Mutating a nanobody against a Bacteroidales winged helix-turn-helix protein

The surface covered by the binder ran from the target's first helix, across a short loop and a neighbouring strand, to a tail ending in paired tyrosines. The target was a winged helix-turn-helix domain-containing protein from Bacteroidales, and the binder was a nanobody (VHH). All structures were predicted, and every verdict on binding was computed from them rather than measured.

Target sequence: MIKNEIGLSAGDLYSLLSQKGSLSLRKIGELTRNKESVIYLTIGWLLRENKISVIEQNGEWVFELKESLSNIYY

Starting nanobody: QVQLVETGGGLVQAGGSLRLSCVASGGIFGLNLAGWFRQAPGKERDFVAGISSGGSKIYYQDSVKGRFTISRDNAKNTVYLQMNSLKPEDTAVYYCKARVVLSGYGLSDVDVWGRGTLVTVSS

Computed backbone of the complex, before any changes:
Amino acid sequence: MIKNEIGLSAGDLYSLLSQKGSLSLRKIGELTRNKESVIYLTIGWLLRENKISVIEQNGEWVFELKESLSNIYY
Amino acid sequence: QVQLVETGGGLVQAGGSLRLSCVASGGIFGLNLAGWFRQAPGKERDFVAGISSGGSKIYYQDSVKGRFTISRDNAKNTVYLQMNSLKPEDTAVYYCKARVVLSGYGLSDVDVWGRGTLVTVSS
């Protein structure tokens, strides 16, 4: 069932980002070996939940974990 | 039993350099935001530097900009603080803080402090 697959994929991507620091869309595909549709739905899920950020580097999107600004200074 | 352990503190003359390391352990998946704070004698703990999980966002207290460099090695769950051009005013206990990833979805992420390492800068 696709919904369960996306939930598991979201957990896996979050953990992977914590280990690698950041990943491009291409690297996510290489490391997770998920279908492109699952990857996009997973990223959308995590973005909607405010769990990750997107940054543009050298003309491509790169994803990393999102943090609270209050946790930076306190 | 997540633990952050700072090393690299010590006594150094003004103008000198030190490199602090903070290693996270305890069966964690990895780290999110990590940083360094310091507490001088008789003062409150104060922010020094911070770094996002991917290194794309780096923050410094104004008084250390250009002299201190924060970095991280996510493969080793380690955060570094390179301290150059040290001044007596930099004398403090330096603490590592990191948001530790315990679950795959971040629901159990927790902030952890190290026990600190003393840096003394003599004139």
């Amino acid at each position: 069932m696709i919904k369960n697959e996306i939930g598991l994929s979201a957990g896996d991507l979050y953990s992977l980002l914590s280990q690698k620091g950041s990943l491009s869309l291409r690297k996510i595909g290489e490391l997770t070996r998920n279908k492109e549709s699952v990857i996009y739905l997973t990223i959308g899920w995590l973005l909607r939940e405010n769990k990750i950020s997107v940054i543009e580097q050298n003309g491509e999107w790169v994803f990393e974990l999102k943090e609270s600004l209050s946790n930076i200074y306190y | 039993q997540v633990q952050l352990v700072e090393t690299g503190g010590g006594l150094v003359q003004a103008g000198g350099s030190l490199r602090l390391s903070c290693v996270a352990s305890g069966g964690i998946f990895g780290l999110n935001l990590a940083g360094w704070f310091r507490q001088a004698p008789g003062k409150e703990r104060d922010f020094v530097a911070g770094i996002s999980s991917g290194g794309s966002k780096i923050y410094y207290q104004d008084s250390v900009k250009g002299r201190f460099t924060i970095s991280r090695d996510n493969a080793k769950n380690t955060v570094y603080l390179q301290m150059n051009s040290l001044k007596p005013e930099d004398t403090a206990v330096y603490y590592c803080k990191a948001r530790v990833v315990l679950s795959g979805y971040g629901l159990s992420d927790v902030d952890v402090w190290g026990r600190g390492t003393l840096v003394t800068v003599s004139s």

Residues are numbered sequentially along each chain, not by an antibody scheme. Every mutation was in the binder, and each design was built on and compared with the best design so far.

Design 1 made Ser53Asn + Ser56Thr in CDR2. The binder's Ser53 had hydrogen-bonded to the backbone of target Gly21 and Leu65, and its Ser56 to target Glu64. Predicted binding dropped. No reliable placement of the binder emerged. Larger side chains may have crowded these short hydrogen bonds, though neither mutation was tested alone.

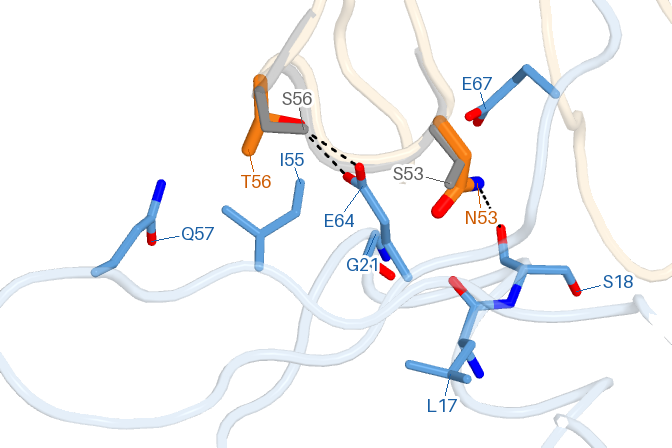
Ser53Asn + Ser56Thr near target Gly21, Ile55 and Glu64, with old side chains gray, new ones orange and target residues blue. Dashes in these pictures mark polar contacts in a single prediction; the text counts only contacts that most of the models share.

Design 2 made Phe29Ser + Arg99His. Phe29, in CDR1, had rested on target Ser15, while Arg99, in CDR3, only grazed target Asn71. This variant lost predicted affinity. Ser29 still met target Ser15, and His99 settled against target Asn71, so the contacts did not explain the loss.

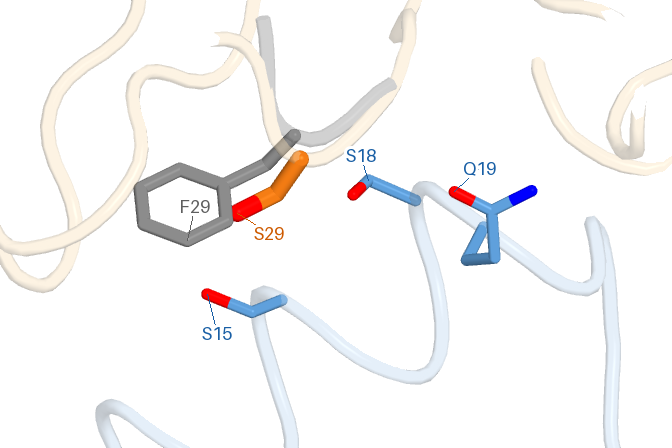
Phe29Ser beside target Ser15, Ser18 and Gln19.

Design 3 made Asn32Phe + Tyr59Phe. Asn32, in CDR1, had lain against target Leu65 and hydrogen-bonded to the backbone of target Lys66; Tyr59, in CDR2, had leaned on target Ile72. The model suggested that the pair severely hindered recognition. The complex could not be modelled with confidence. Both mutations removed a polar group, and losing the asparagine's bond was one plausible cause.

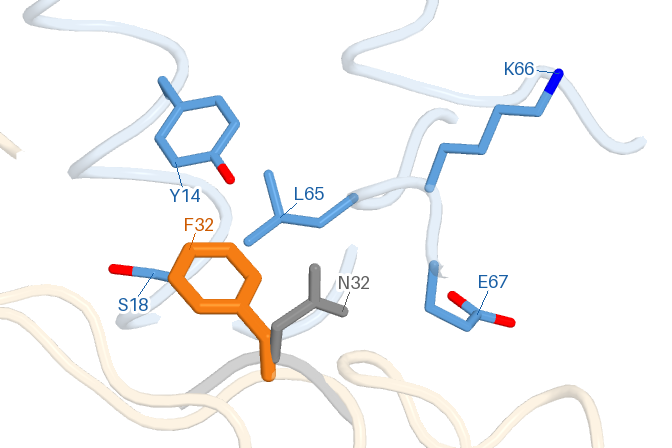
Asn32Phe laid onto the earlier design's pose, near target Leu65, Lys66 and Glu67.

Design 4 made Leu33Lys + Gly104Ile. Leu33 had nestled against target Glu67, Asn71 and Ile72, and Gly104, in CDR3, had skimmed the first helix around target Gly11 and Ser15. The mutations were expected to weaken the complex greatly. No dependable pose was found. A charge in the leucine's packed site, or a branched side chain so near the helix, could have been responsible.

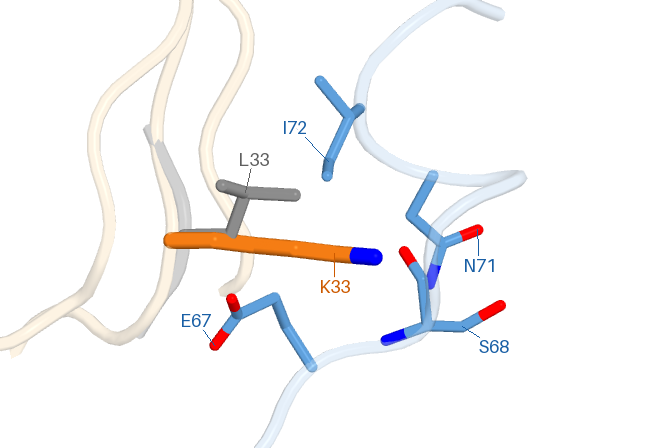
Lys33 of Leu33Lys, laid onto the earlier design's pose, near target Glu67, Asn71 and Ile72.

Design 5 made Lys57Arg in CDR2, where the lysine had only brushed target Glu67. Its predicted effect was to strengthen binding. Arg57 formed salt bridges with target Glu64 and Glu67 and lay along the latter. Since the charge was unchanged, the gain probably came from arginine's reach and its broad guanidinium group, which can engage neighbouring carboxylates together. This became the best design so far.

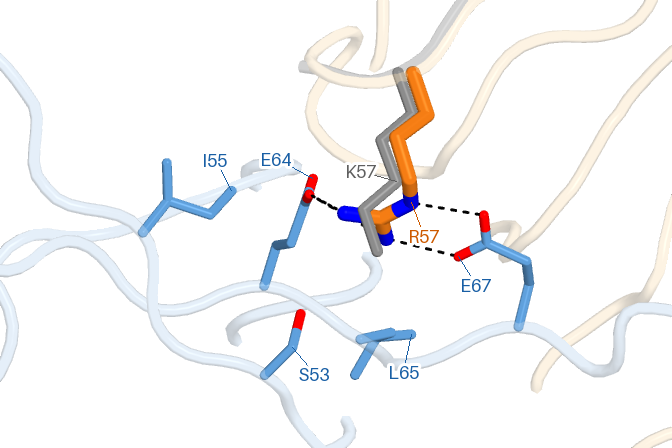
Lys57Arg beside target Glu64, Leu65 and Glu67.

Design 6 made Asn32Tyr + Val101Ala. Asn32 had engaged target Leu65 and Lys66, and Val101, in CDR3, had sat against target Tyr14 and Ser18. Modelled binding fell sharply. The binder found no convincing position. A large ring may not have fitted at 32, and alanine would have covered less of the helix, but the effects could not be separated.

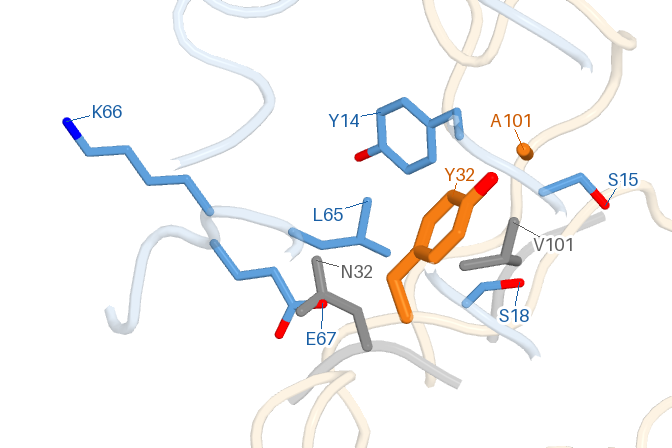
Asn32Tyr + Val101Ala near target Tyr14, Ser18, Leu65 and Lys66.

Design 7 made Leu31Asn + Gly54Ser. Leu31 had lightly touched target Ser18 and Leu65, while the backbone of Gly54 had hydrogen-bonded to target Glu64 and the backbone of target Gly21. The variant lost much of its predicted affinity. Its pose was uncertain. Such a close backbone approach may have required glycine, although the polar replacement at 31 could also have contributed.

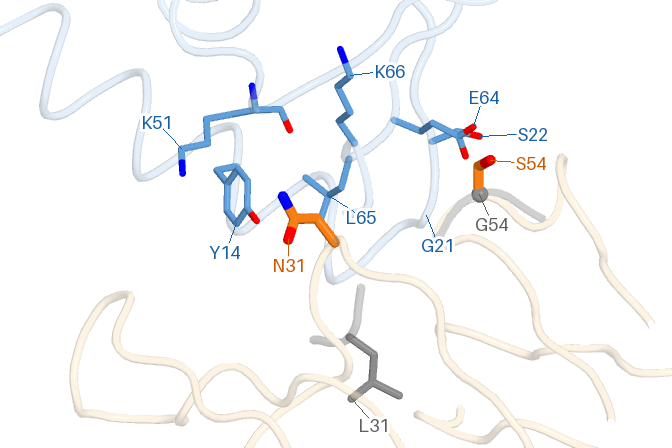
Leu31Asn + Gly54Ser laid onto the earlier design's pose, near target Gly21, Glu64 and Leu65.

Design 8 made Asn32His alone, replacing the amide that met target Leu65 and the backbone of target Lys66. The model suggested that this greatly hindered recognition. No trustworthy complex resulted. Histidine can form hydrogen bonds, so polarity was evidently not enough; the site seemed to need asparagine's size and geometry.

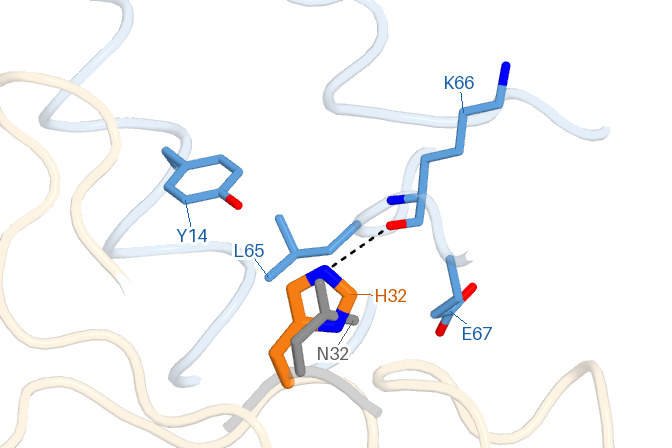
Asn32His beside target Leu65, Lys66 and Glu67.

Design 9 made Val101Gln + Gly104Trp. Val101 had covered target Tyr14 and Ser18, and Gly104 had passed just by target Gly11. The pair was expected to leave the complex much weaker. The binder could not be placed reliably. Both mutations added bulk where CDR3 ran close to the first helix, which may have pushed the loop away.

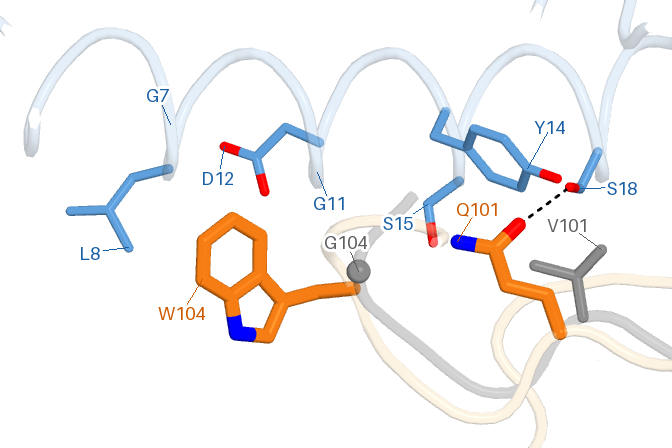
Val101Gln + Gly104Trp near target Gly11, Tyr14, Ser15 and Ser18.

Design 10 made Leu31Met + Leu107Met. Leu31 had grazed target Ser18 and Leu65, and Leu107, in CDR3, had no lasting target contact. The computed effect was stronger binding. Met31 remained marginal, but Met107 reached target Ala10, Tyr14, Leu46 and Lys51. The backbone of binder Gly104 gained a hydrogen bond to target Ser15, binder Tyr105 shifted from target Gly11 to Leu8, and framework Asn74 left target Lys20. Flexible, unbranched methionine plausibly suited the largely hydrophobic patch at 107, though that mutation was not isolated. Both were carried forward in the new best design so far.

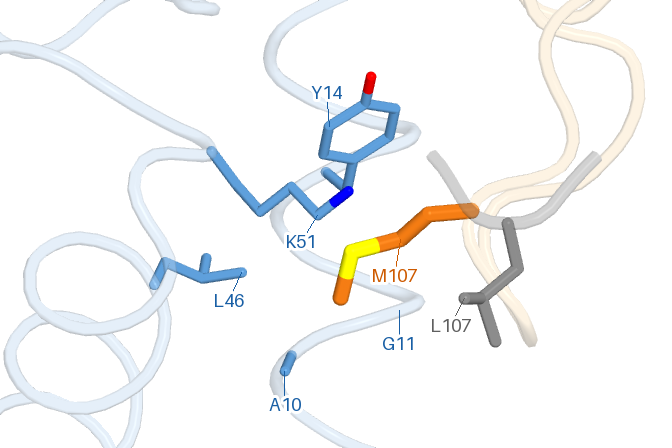
Leu107Met beside target Ala10, Tyr14, Leu46 and Lys51.

Design 11 made Tyr105Arg, replacing a ring that lay on target Leu8. Predicted binding stayed about level. Arg105 made no persistent contact with the target, suggesting that the tyrosine's packing had contributed little. The mutation was not kept.

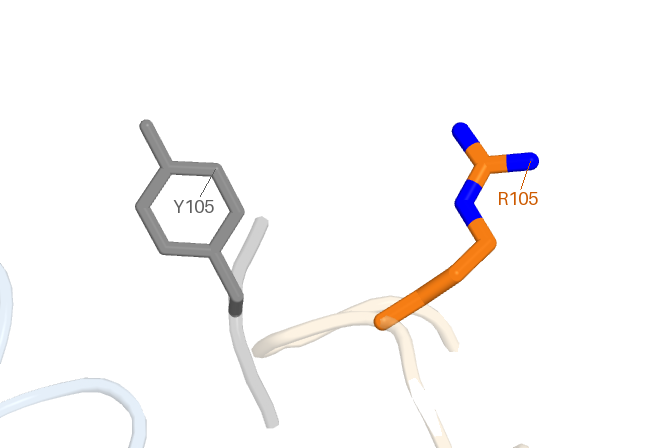
Tyr105Arg, with the old binder laid onto the new pose and no target residue close enough to draw.

Design 12 made Gly30Asn + Ser56Asp. Gly30 had skirted target Ser18 and Gln19, and Ser56 had hydrogen-bonded to target Glu64. This variant suffered a large loss of predicted affinity. No credible pose emerged. Aspartate put a negative charge beside the glutamate, making repulsion likely, and losing glycine may also have strained CDR1.

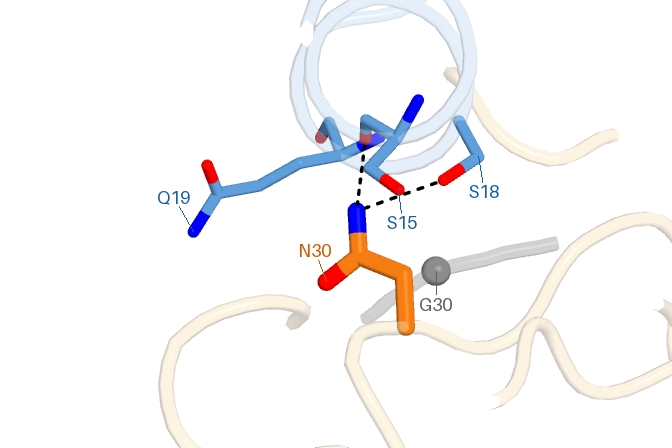
Gly30Asn beside target Ser15, Ser18 and Gln19.

Design 13 made Asn32Thr + Arg57Leu. Asn32 had bonded to the backbone of target Lys66. Arg57 had bridged target Glu64 and Glu67 and hydrogen-bonded to target Ser53 and the backbone of target Leu65. The model suggested that recognition was badly impaired. It gave no settled arrangement. Leucine could supply none of arginine's polar bonds, and threonine was probably too short to stand in for asparagine.

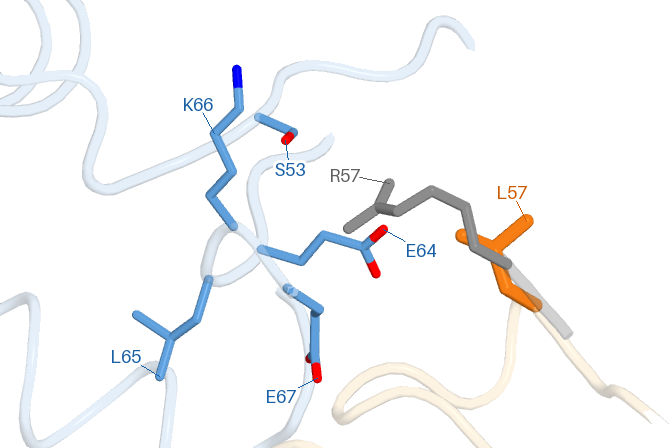
Arg57Leu beside target Ser53, Glu64, Leu65 and Glu67.

Design 14 made Phe29Gly + Gly104Glu. Phe29 had rested on target Ser15, to which the backbone of Gly104 had hydrogen-bonded. The complex was expected to weaken substantially. Gly29 only brushed target Ser18, and Glu104 held no stable contact. Elsewhere, binder Ser52 lost its bond to target Glu64, Arg57 its bond to target Leu65, and Tyr105 its contact with target Leu8. Losses reaching into CDR2 suggested that the whole binder had shifted, with either mutation a possible cause.

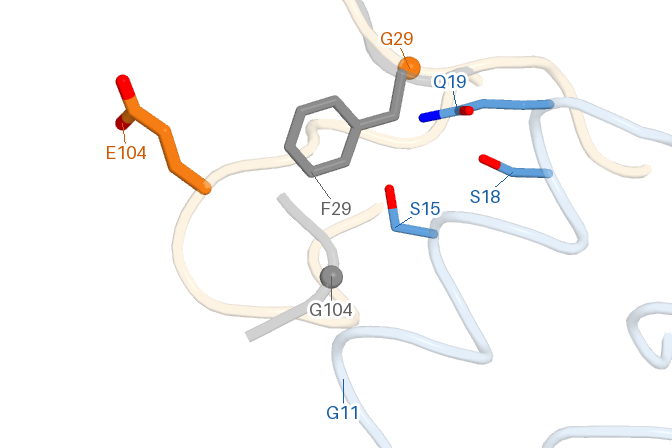
Phe29Gly + Gly104Glu near target Gly11, Ser15, Ser18 and Gln19.

Design 15 made Asn32Gln, lengthening the side chain that met target Leu65 and Lys66 by one methylene. Its predicted effect was to weaken binding greatly. The pose could not be established. Even the same amide did not serve at a different reach, which, with the other replacements here, implied a tight geometric requirement.

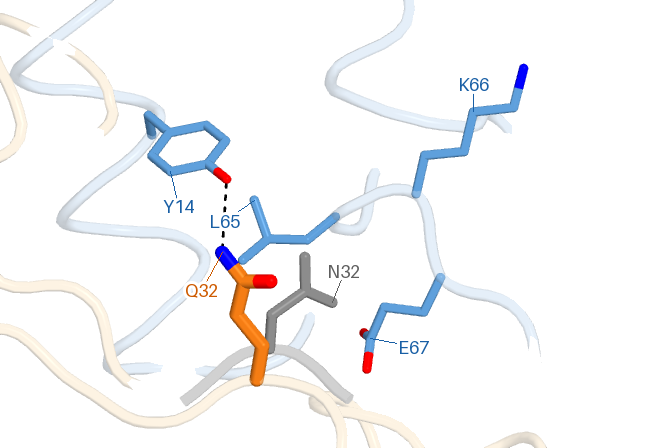
Asn32Gln beside target Leu65, Lys66 and Glu67.

Design 16 made Tyr59Ile. The tyrosine had lain against target Ile72 and, by this stage, hydrogen-bonded to target Glu67. Computed binding dropped steeply. Ile59 touched target Leu69 instead, and binder Arg57 lost its salt bridge to target Glu64 and its bonds to target Ser53 and Leu65. New contacts from framework Phe37 to target Ile72 and framework Asn74 to target Lys20 did not compensate. The tyrosine's ring and hydroxyl probably helped hold the arginine's network in register.

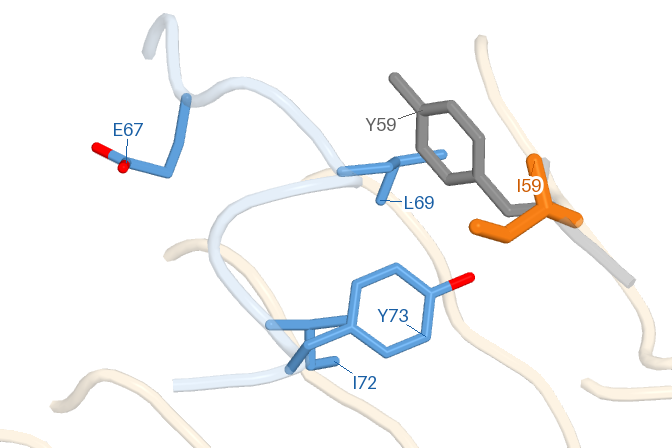
Tyr59Ile beside target Glu67, Leu69 and Ile72.

Design 17 made Phe29Thr + Tyr105Ser, replacing rings that had lain on target Ser15 and Leu8 respectively. The variant roughly kept its predicted affinity. Thr29 stayed on target Ser15 and hydrogen-bonded to target Ser18, while Ser105 had no regular partner. Binder Gly104 lost its bond to target Ser15, and framework Asn74 regained target Lys20. Neither ring appeared essential, but the mutations were not kept.

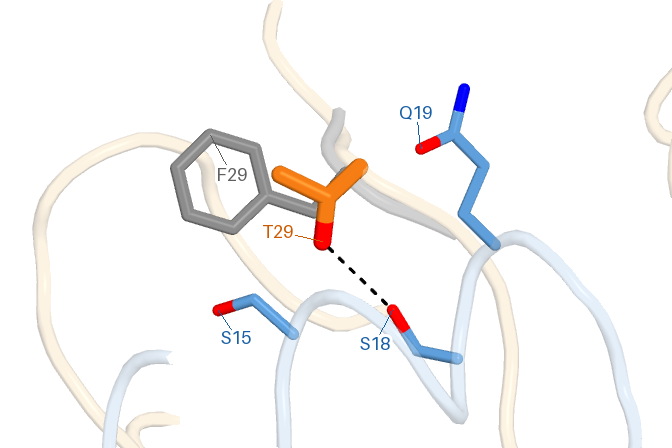
Phe29Thr beside target Ser15, Ser18 and Gln19.

Design 18 made Phe29Ser + Gly106Tyr. Phe29 had sat on target Ser15, and Gly106 had no consistent contact. The model suggested that the pair enhanced recognition. Tyr106 lay over target Gly7 and Gly11 and hydrogen-bonded to the backbone of target Gly7, while Ser29 kept the contact with target Ser15. The backbone of binder Gly30 gained a bond to target Ser18, and Met107 reached target Gly11; binder Gly104 and Tyr105 let go of target Ser15 and Leu8. Glycines leave a flat patch on a helix that can suit a ring. Tyr106 was thus a plausible source of the gain, particularly as Phe29Ser had appeared in the weaker design 2, but neither mutation was tested alone. Both were kept.

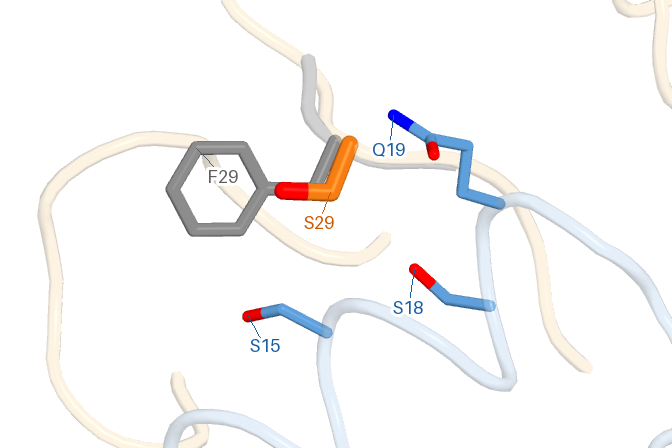
Phe29Ser beside target Ser15, Ser18 and Gln19.

Design 18 was the best overall, carrying Phe29Ser + Leu31Met + Lys57Arg + Gly106Tyr + Leu107Met. It was predicted to bind far better than the start, with moderate confidence in the modelled interface.

Final nanobody: QVQLVETGGGLVQAGGSLRLSCVASGGISGMNLAGWFRQAPGKERDFVAGISSGGSRIYYQDSVKGRFTISRDNAKNTVYLQMNSLKPEDTAVYYCKARVVLSGYYMSDVDVWGRGTLVTVSS

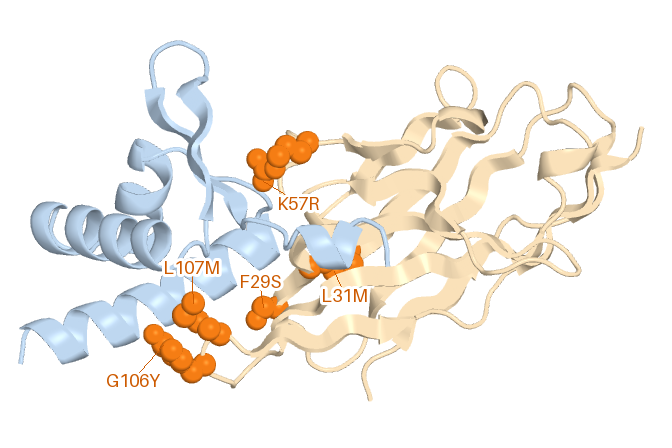
The whole final complex, with the target pale blue, the binder pale orange and side chains that differ from the start as orange spheres.

At the target's strand and adjoining loops, the predictions favored precise polar contacts. The best supported were binder Asn32 against the backbone of target Lys66, Arg57 between target Glu64 and Glu67, and Tyr59 on target Glu67 and Ile72, each backed by a single mutation. Paired mutations also argued, less firmly, for keeping binder Ser53, Gly54 and Ser56 small and uncharged, and Leu33 hydrophobic. Framework Phe37 and Phe47, with Lys97 of CDR3, held the target's tail but were never varied.

Along the first helix, the predictions favored packing: binder Val101 against target Tyr14, a flexible hydrophobic side chain at 107 reaching target Tyr14 and Leu46, and a tyrosine at 106 over the exposed glycines. Binder position 105 was permissive, and 29 accepted serine or threonine in some combinations. The predictions weighed against replacing Asn32 or Tyr59 and, on the evidence of pairs, against adding a side chain at binder Gly104, removing the positive charge at 57, or placing an acidic residue next to target Glu64.